The target here is a thioredoxin family protein from Cognatishimia, and the sequence shown may be only one domain of it. Proteins in this family typically carry out thiol-disulfide chemistry.

Target sequence: MNRRDFMLLTAAVSTVPALGYASVDYTKGLIEKHLAAGDTVYVDFKTDWCSTCRAMARRLDVLREENPAYDKHIVFIDVDFDRWGGSSLTKKWNVPSRSTHIVLKGDQELGRVYAKSSARAIGGLLDIALEAATATS

The binder is a nanobody, numbered straight along the chain below rather than by an antibody scheme.

Starting binder: QVQLVESGGGLVQAGGTLKLSCAASGSISSIDNMAWYRQAPGKQRELVASIFSNGPKLYADSVKGRFTISKDNAENTLYLRMNSLKPEDTAVYYCKAIEFTGYDADTYWGQGTQVTVSS

Computed backbone of the complex, before any changes:
């Protein structure tokens, strides 16, 4: 039994926008493990209630979709600042606030963006992460 | 606003050496990242070498061991010394700088200098 009217209705309901790009939620030692492995790590210090954090994450997701090289070479880690603010992680890297993205490799910070969601800010940070991840000393 | 001007390109035989310069219109001591990119005809622009203000120098695999990136903060100039040049190094070479200002990232590009390596 093939009902064209019913099938058209069900087809129209099936279109759902893609979700954001996957990142790994920070647990104790996760960033340190990746850095020891030689990975380049892009860290998003955020909270769920923060509108600026969401704007920065949306910009990041758009840029990652536009250039698949970012996901191939960069490790993306989300840090819940409500849980990890004031921890040894945030003290080590001097991160006093949510709405902070930083790029790390080895024992060094390569750049950061605070409270800006422009394509230039987030894109500039992604580009130095990609440089660090795809070139060697 | 920083302006970048490349120089030192030209025609050289395979196995030769060139030194590229990128003169900045302002201080480079506070610039977070400077890099050399290149673009050969019909190809995408690719990273050659990168230098960070905190010291790291990084190279594409294709040039590692042959090319050296450096900068002189007093002269506000970025350099690329290219040794053992190959025909596949033929490209327009571009200087790039990125400065994080606490509210945005400002990216600057030079206009490029042609390097041609003959066999």
């Amino acid at each position: 039994m093939n009902r064209r009217d019913f099938m058209l209705l069900t087809a129209a309901v099936s279109t759902v926008p893609a979700l954001g790009y996957a990142s790994v939620d920070y647990t104790k030692g996760l960033i340190e493990k990746h850095l020891a492995a030689g990975d380049t790590v892009y860290v998003d210090f955020k909270t769920d209630w923060c509108s600026t954090c969401r704007a920065m994450a949306r910009r990041l997701d758009v840029l990652r979709e536009e250039n698949p090289a970012y996901d191939k070479h960069i490790v993306f880690i989300d840090v819940d600042f409500d849980r990890w603010g004031g921890s040894s992680l945030t003290k080590k890297w001097n991160v006093p606030s949510r709405s902070t993205h930083i790029v790390l490799k080895g024992d060094q910070e390569l750049g950061r963006v605070y409270a800006k969601s422009s394509a230039r800010a987030i894109g500039g940070l992604l580009d130095i992460a990609l440089e660090a991840a795809t070139a060697t000393s | 606003q920083v302006q970048l001007v490349e120089s030192g390109g030209g025609l050289v035989q395979a196995g030769g050496t060139l030194k590229l310069s990128c003169a900045a219109s302002g201080s480079i001591s506070s610039i977070d990242n400077m890099a050399w990119y290149r673009q050969a005809p019909g190809k995408q622009r690719e990273l050659v070498a990168s230098i960070f203000s905190n010291g790291p120098k990084l190279y594409a695999d294709s040039v590692k061991g042959r090319f050296t990136i450096s900068k002189d903060n007093a002269e506000n100039t970025l350099y690329l010394r290219m040794n053992s040049l190959k025909p596949e190094d033929t490209a327009v070479y571009y200087c790039k700088a990125i400065e994080f200002t606490g509210y945005d990232a400002d990216t600057y590009w030079g206009q490029g200098t042609q390097v041609t390596v003959s066999s």

The site combines a helical surface (R120, A121, G124, L125, D127, I128, E131, A132) with neighbouring strand residues (Q108, E109, L110, V113), the loop residues K116 and S118, and the C-terminal stretch A135 to S137. It is therefore a mix of greasy patches and charges: I128, L110, L125 and V113 on one hand, E131, R120 and K116 on the other. In the starting model, the binder's N33, Y37, S50 and K96 all engaged the target's E131, its F52 and F100 covered hydrophobic residues, and its L58 lay against the C-terminal stretch.

Everything below, structures and effects alike, was computed from predicted complexes and their interfaces; nothing was measured. Each variant was compared with the current lead, meaning the best design up to that point.

Variant 1: P56→L

For the P56→L variant, we'd expect binding to be much stronger than the starting design's, so it became the current lead. Position 56 is in CDR2, where the proline had rested on the target's Q108. The leucine leaned on L110 instead, and nearby N54 moved its side-chain hydrogen bond from the backbone of E109 to Q108. A plausible reason is that a nonpolar leucine suits a nonpolar neighbour like L110.

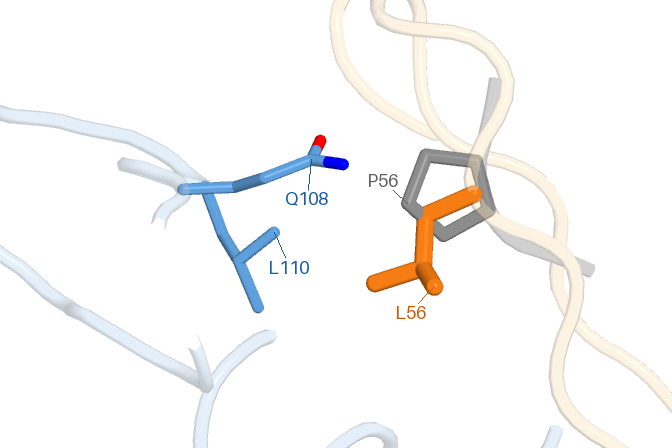
Close-up of P56→L with target residues Q108 and L110; the old side chain is gray, the new one orange and the target's residues blue. In every panel, a dashed line is a polar contact in that particular model; the text follows the consensus of the predictions, so the two can differ.

Variant 2: N33→K

Against the current lead, the N33→K variant lost heavily on predicted affinity, and the lead stayed put. N33, in CDR1, had touched the target's I128 and hydrogen-bonded to E131. With lysine, the model gave no trustworthy placement, so there were no new contacts to read. On charge alone, lysine near E131 sounds attractive; perhaps its longer, charged side chain was a poor match for I128, but the contacts can't confirm that.

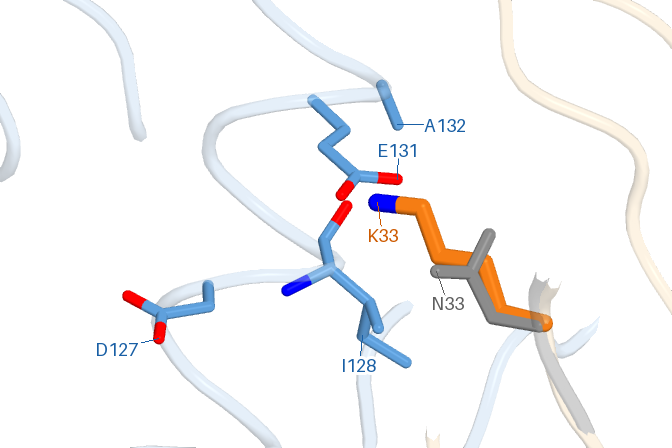
Close-up of N33→K, laid onto the earlier design's pose, with target residues D127, I128, E131 and A132.

Variant 3: F52→W

Introducing F52→W into the binder sharply decreased its predicted affinity for the target, and the edit was dropped. F52 is a CDR2 residue that had sat against L110 and I128, both hydrophobic. Tryptophan is also aromatic, but the model could not settle on a reliable pose with it. Its larger size may be the problem, though that is an inference.

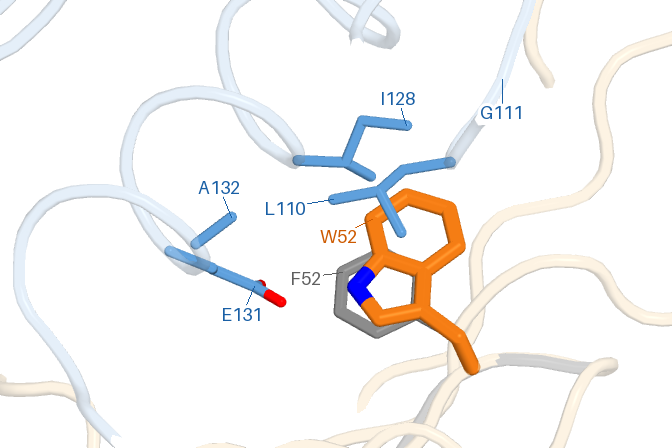
Close-up of F52→W, laid onto the earlier design's pose, with target residues L110, G111, I128, E131 and A132.

Variant 4: Y103→F

For the Y103→F variant, we'd expect binding to be on par with the current lead's, so the lead was kept. Y103 is in CDR3 and had rested against the target's K116. Phenylalanine, which is tyrosine without the hydroxyl, made only a slight contact there. The likely reading is that this contact contributed little to begin with.

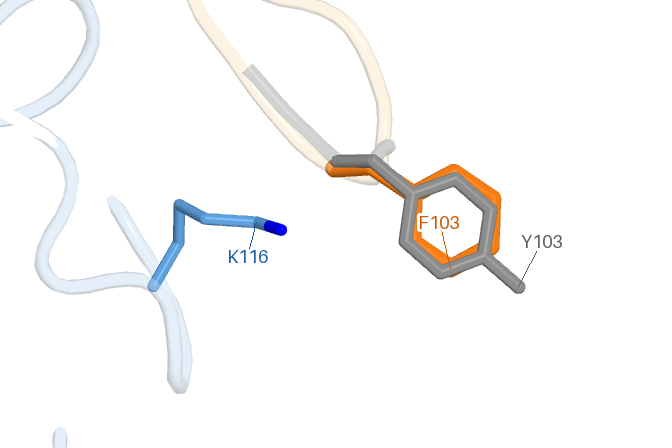
Close-up of Y103→F with target residue K116.

Variant 5: F52→A

Against the current lead, the F52→A variant lost by a wide margin on predicted affinity and was not kept. This was the same CDR2 position as in variant 3, now made smaller instead of larger. Alanine kept only a faint touch on L110 and lost I128 altogether, and the binder's S50 also lost its hydrogen bond to E131. The probable cause is too little nonpolar side chain to cover that patch.

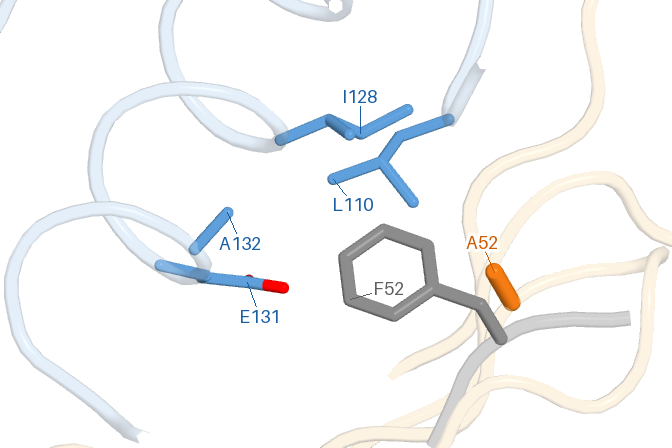
Close-up of F52→A with target residues L110, I128, E131 and A132.

Variant 6: A105→D

Introducing A105→D into the binder greatly decreased its predicted affinity for the target, leaving the lead unchanged. A105 is in CDR3, where it made light contact with the target's R120 and A121. An acid near R120 might look like a good idea, yet the model returned no dependable pose. Possibly a larger, charged side chain was not tolerated where a small, neutral one had been.

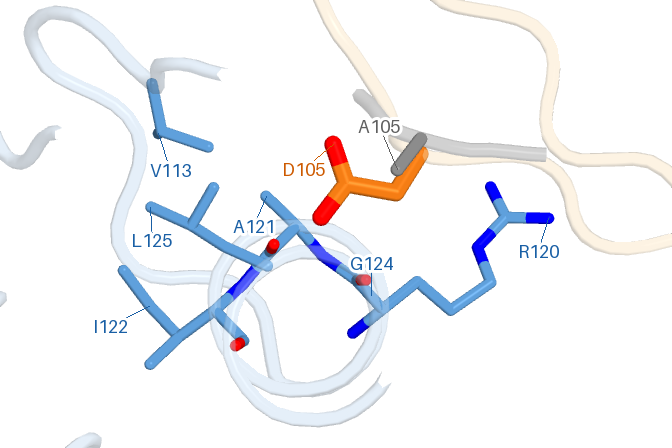
Close-up of A105→D, laid onto the earlier design's pose, with target residues V113, R120, A121, I122, G124 and L125.

Variant 7: G102→P

For the G102→P variant, we'd expect binding to be stronger than the current lead's, a plain gain, and it became the new lead. G102, in CDR3, had made a hydrogen bond to K116 through its own backbone. Proline gave that up and merely brushed K116, so the direct contacts don't explain the improvement. Proline is stiffer than glycine, which might steady the loop, but that is a guess.

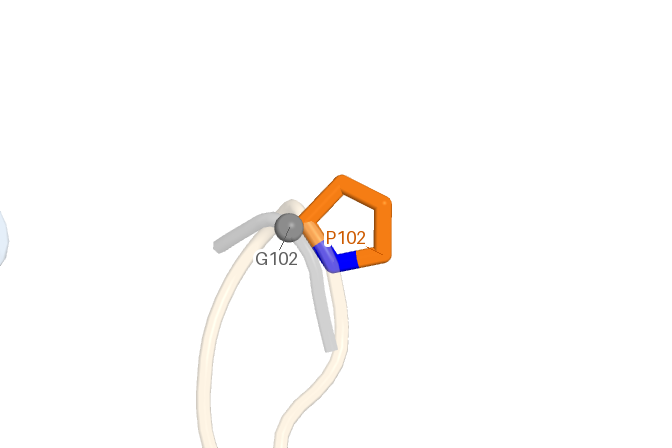
Close-up of G102→P, with no target residue close enough to be drawn.

Variant 8: D104→F

Against the current lead, which now carried both P56→L and G102→P, the D104→F variant lost badly on predicted affinity. D104, in CDR3, had formed a salt bridge with the target's R120 and hydrogen bonds to S118 and the backbone of A121. Phenylalanine replaced all of that with a glancing contact at K116. I98 picked up G124 and I128, while F100 let go of G124. The simplest inference is that an uncharged ring can't replace an acid facing R120. The lead was unchanged.

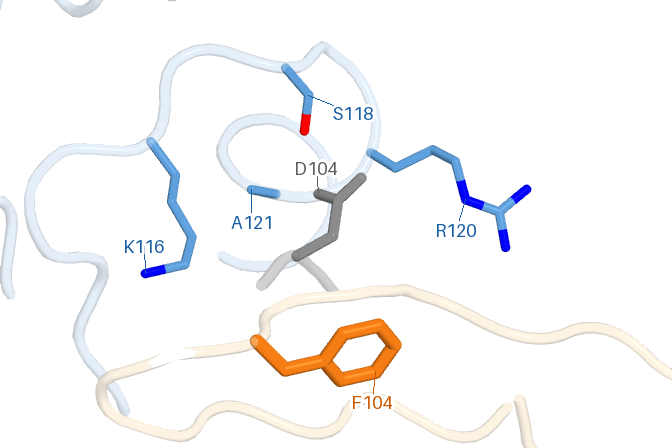
Close-up of D104→F with target residues K116, S118, R120 and A121.

Variant 9: D104→K

Introducing D104→K into the binder strongly decreased its predicted affinity for the target, and the lead stood. Lysine lost the contacts to S118, R120 and A121, keeping only a marginal one with K116. I98 again gained G124 and I128, F100 again lost G124, and T107 added a backbone hydrogen bond to R120. The charge reversal is the likely culprit: lysine and R120 are both positive.

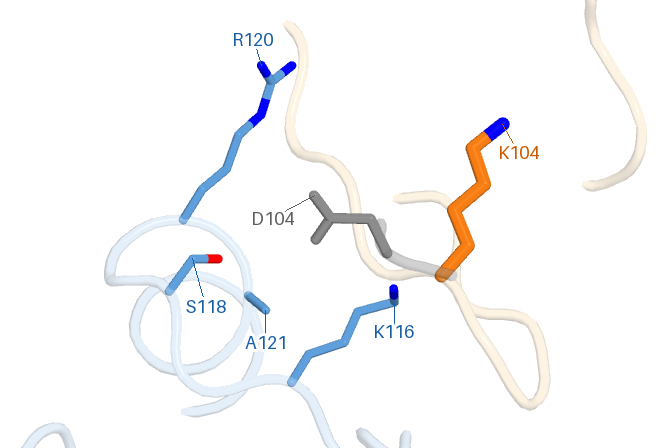
Close-up of D104→K with target residues K116, S118, R120 and A121.

Variant 10: D104→I

For the D104→I variant, we'd expect binding to be far weaker than the current lead's, so it was set aside. Isoleucine did find hydrophobic company, settling against G124 and L125. I98 also gained I128 and Y103 gained K116, though F100 lost G124. Those additions apparently did not make up for the polar and charged contacts that the aspartate had supplied.

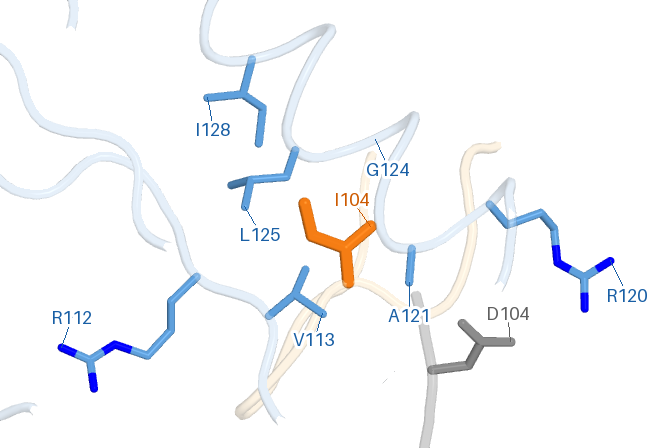
Close-up of D104→I, with the old binder laid onto the new pose and target residues R112, V113, R120, A121, G124, L125 and I128.

Variant 11: N54→F

Against the current lead, the N54→F variant tied on predicted affinity, so it was not carried forward. N54 sits in CDR2 and had hydrogen-bonded to the target's Q108. Phenylalanine traded that bond for contact with Q108 and L110. Elsewhere, K96 gained a salt bridge with D127 and T101 a backbone hydrogen bond to K116. The nonpolar contact may simply have offset the lost hydrogen bond; the extra contacts brought no visible net gain.

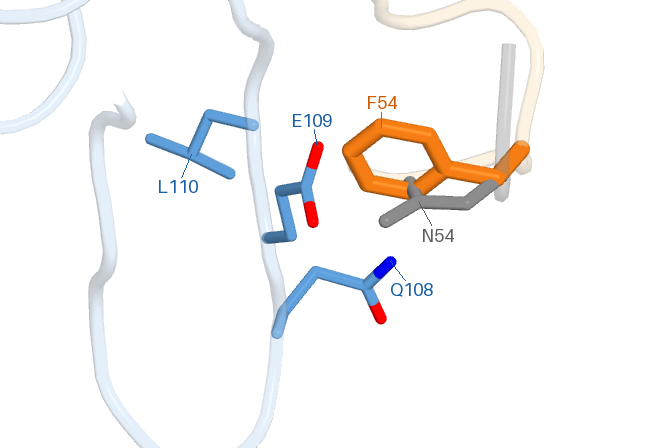
Close-up of N54→F with target residues Q108, E109 and L110.

Variant 12: F100→S

Introducing F100→S into the binder markedly decreased its predicted affinity for the target, and the lead held. F100, in CDR3, had covered V113, G124 and L125. Serine kept no steady contact with the target at all. N54 gained a hydrogen bond to the backbone of E109 and T101 a backbone one to K116, but neither rescued the design. Serine is small and polar, a poor substitute on a hydrophobic patch.

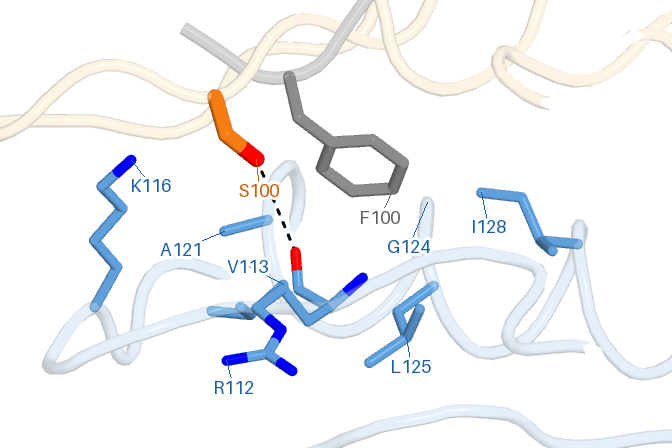
Close-up of F100→S with target residues R112, V113, K116, A121, G124, L125 and I128.

Variant 13: F52→W, again

For the F52→W variant, now tried with G102→P in place, we'd expect binding to be much weaker than the current lead's. The outcome matched variant 3: F52's contacts with L110 and I128 gave way to a pose too uncertain to interpret. The extra bulk of tryptophan remains the likeliest explanation, and the CDR3 change did not alter the verdict. The lead was kept.

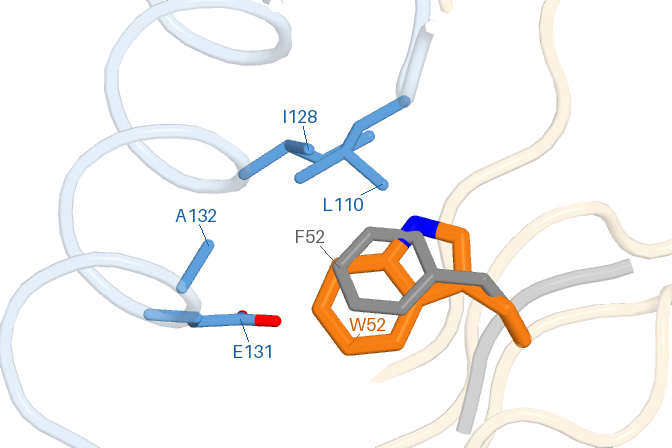
Close-up of F52→W with target residues L110, I128, E131 and A132.

Variant 14: L58→Y

Against the current lead, the L58→Y variant lost on predicted affinity, again by a large margin, and was discarded. L58, at the far side of CDR2, had nestled against A132, A135, T136 and S137. With tyrosine, no reliable arrangement emerged. A bigger side chain carrying a polar hydroxyl may not suit that spot, though the model gives no contacts to test the idea.

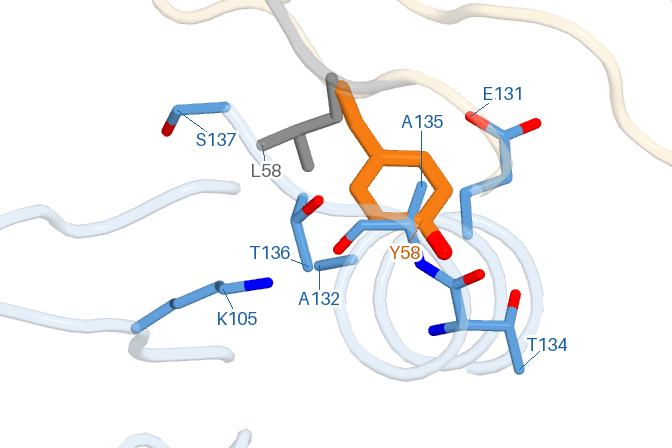
Close-up of L58→Y, laid onto the earlier design's pose, with target residues K105, E131, A132, T134, A135, T136 and S137.

Variant 15: D104→W

Introducing D104→W into the binder severely decreased its predicted affinity for the target, so the lead did not change. Tryptophan lost the salt bridge to R120 and the hydrogen bonds to S118 and A121's backbone, leaving a slight contact with K116. F100 gained G111, which was not enough to compensate. As with the other replacements here, the missing negative charge is the likely reason.

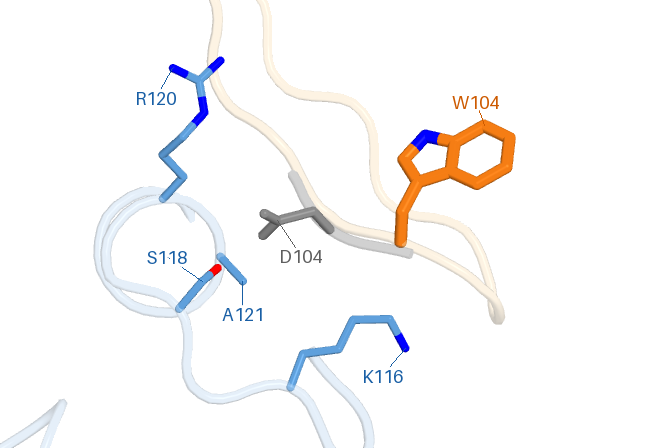
Close-up of D104→W with target residues K116, S118, R120 and A121.

Where it ended up

The best design overall was the starting nanobody with P56→L and G102→P, and its predicted binding was far stronger than the starting design's.

Final binder: QVQLVESGGGLVQAGGTLKLSCAASGSISSIDNMAWYRQAPGKQRELVASIFSNGLKLYADSVKGRFTISKDNAENTLYLRMNSLKPEDTAVYYCKAIEFTPYDADTYWGQGTQVTVSS

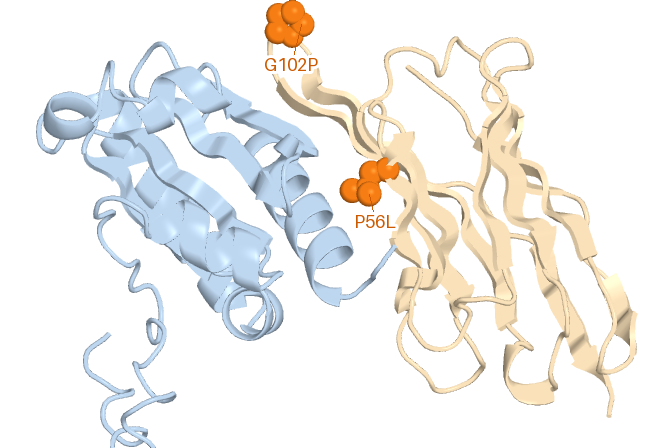
The whole final complex, with the target in pale blue, the binder in pale orange and the side chains that differ from the start as orange spheres.

What this target wants from a binder

The predictions favor an acid at position 104, facing R120 and S118. Phenylalanine, lysine, isoleucine and tryptophan all fared far worse there. An acid is not welcome everywhere near R120, though: at 105, aspartate did badly, and the small alanine is the safer choice.

They also favor phenylalanine at 52, against L110 and I128, since both a smaller and a larger side chain lost heavily. At 100, keep a large hydrophobic residue over V113, G124 and L125; serine failed, and other hydrophobics were not tried. At 58, leucine suited the C-terminal stretch better than tyrosine. At 33, asparagine beat lysine, despite E131 being close by.

Positions 54 and 103 look tolerant of the single swap tried at each. Leucine at 56 and proline at 102 were each favored when introduced, but their reasons are less secure: leucine's contact with L110 is not among the final model's main contacts, and proline's benefit never showed up in contacts at all. Y37, S50 and K96 all engage E131 in the final model, but none was edited, so their importance is untested.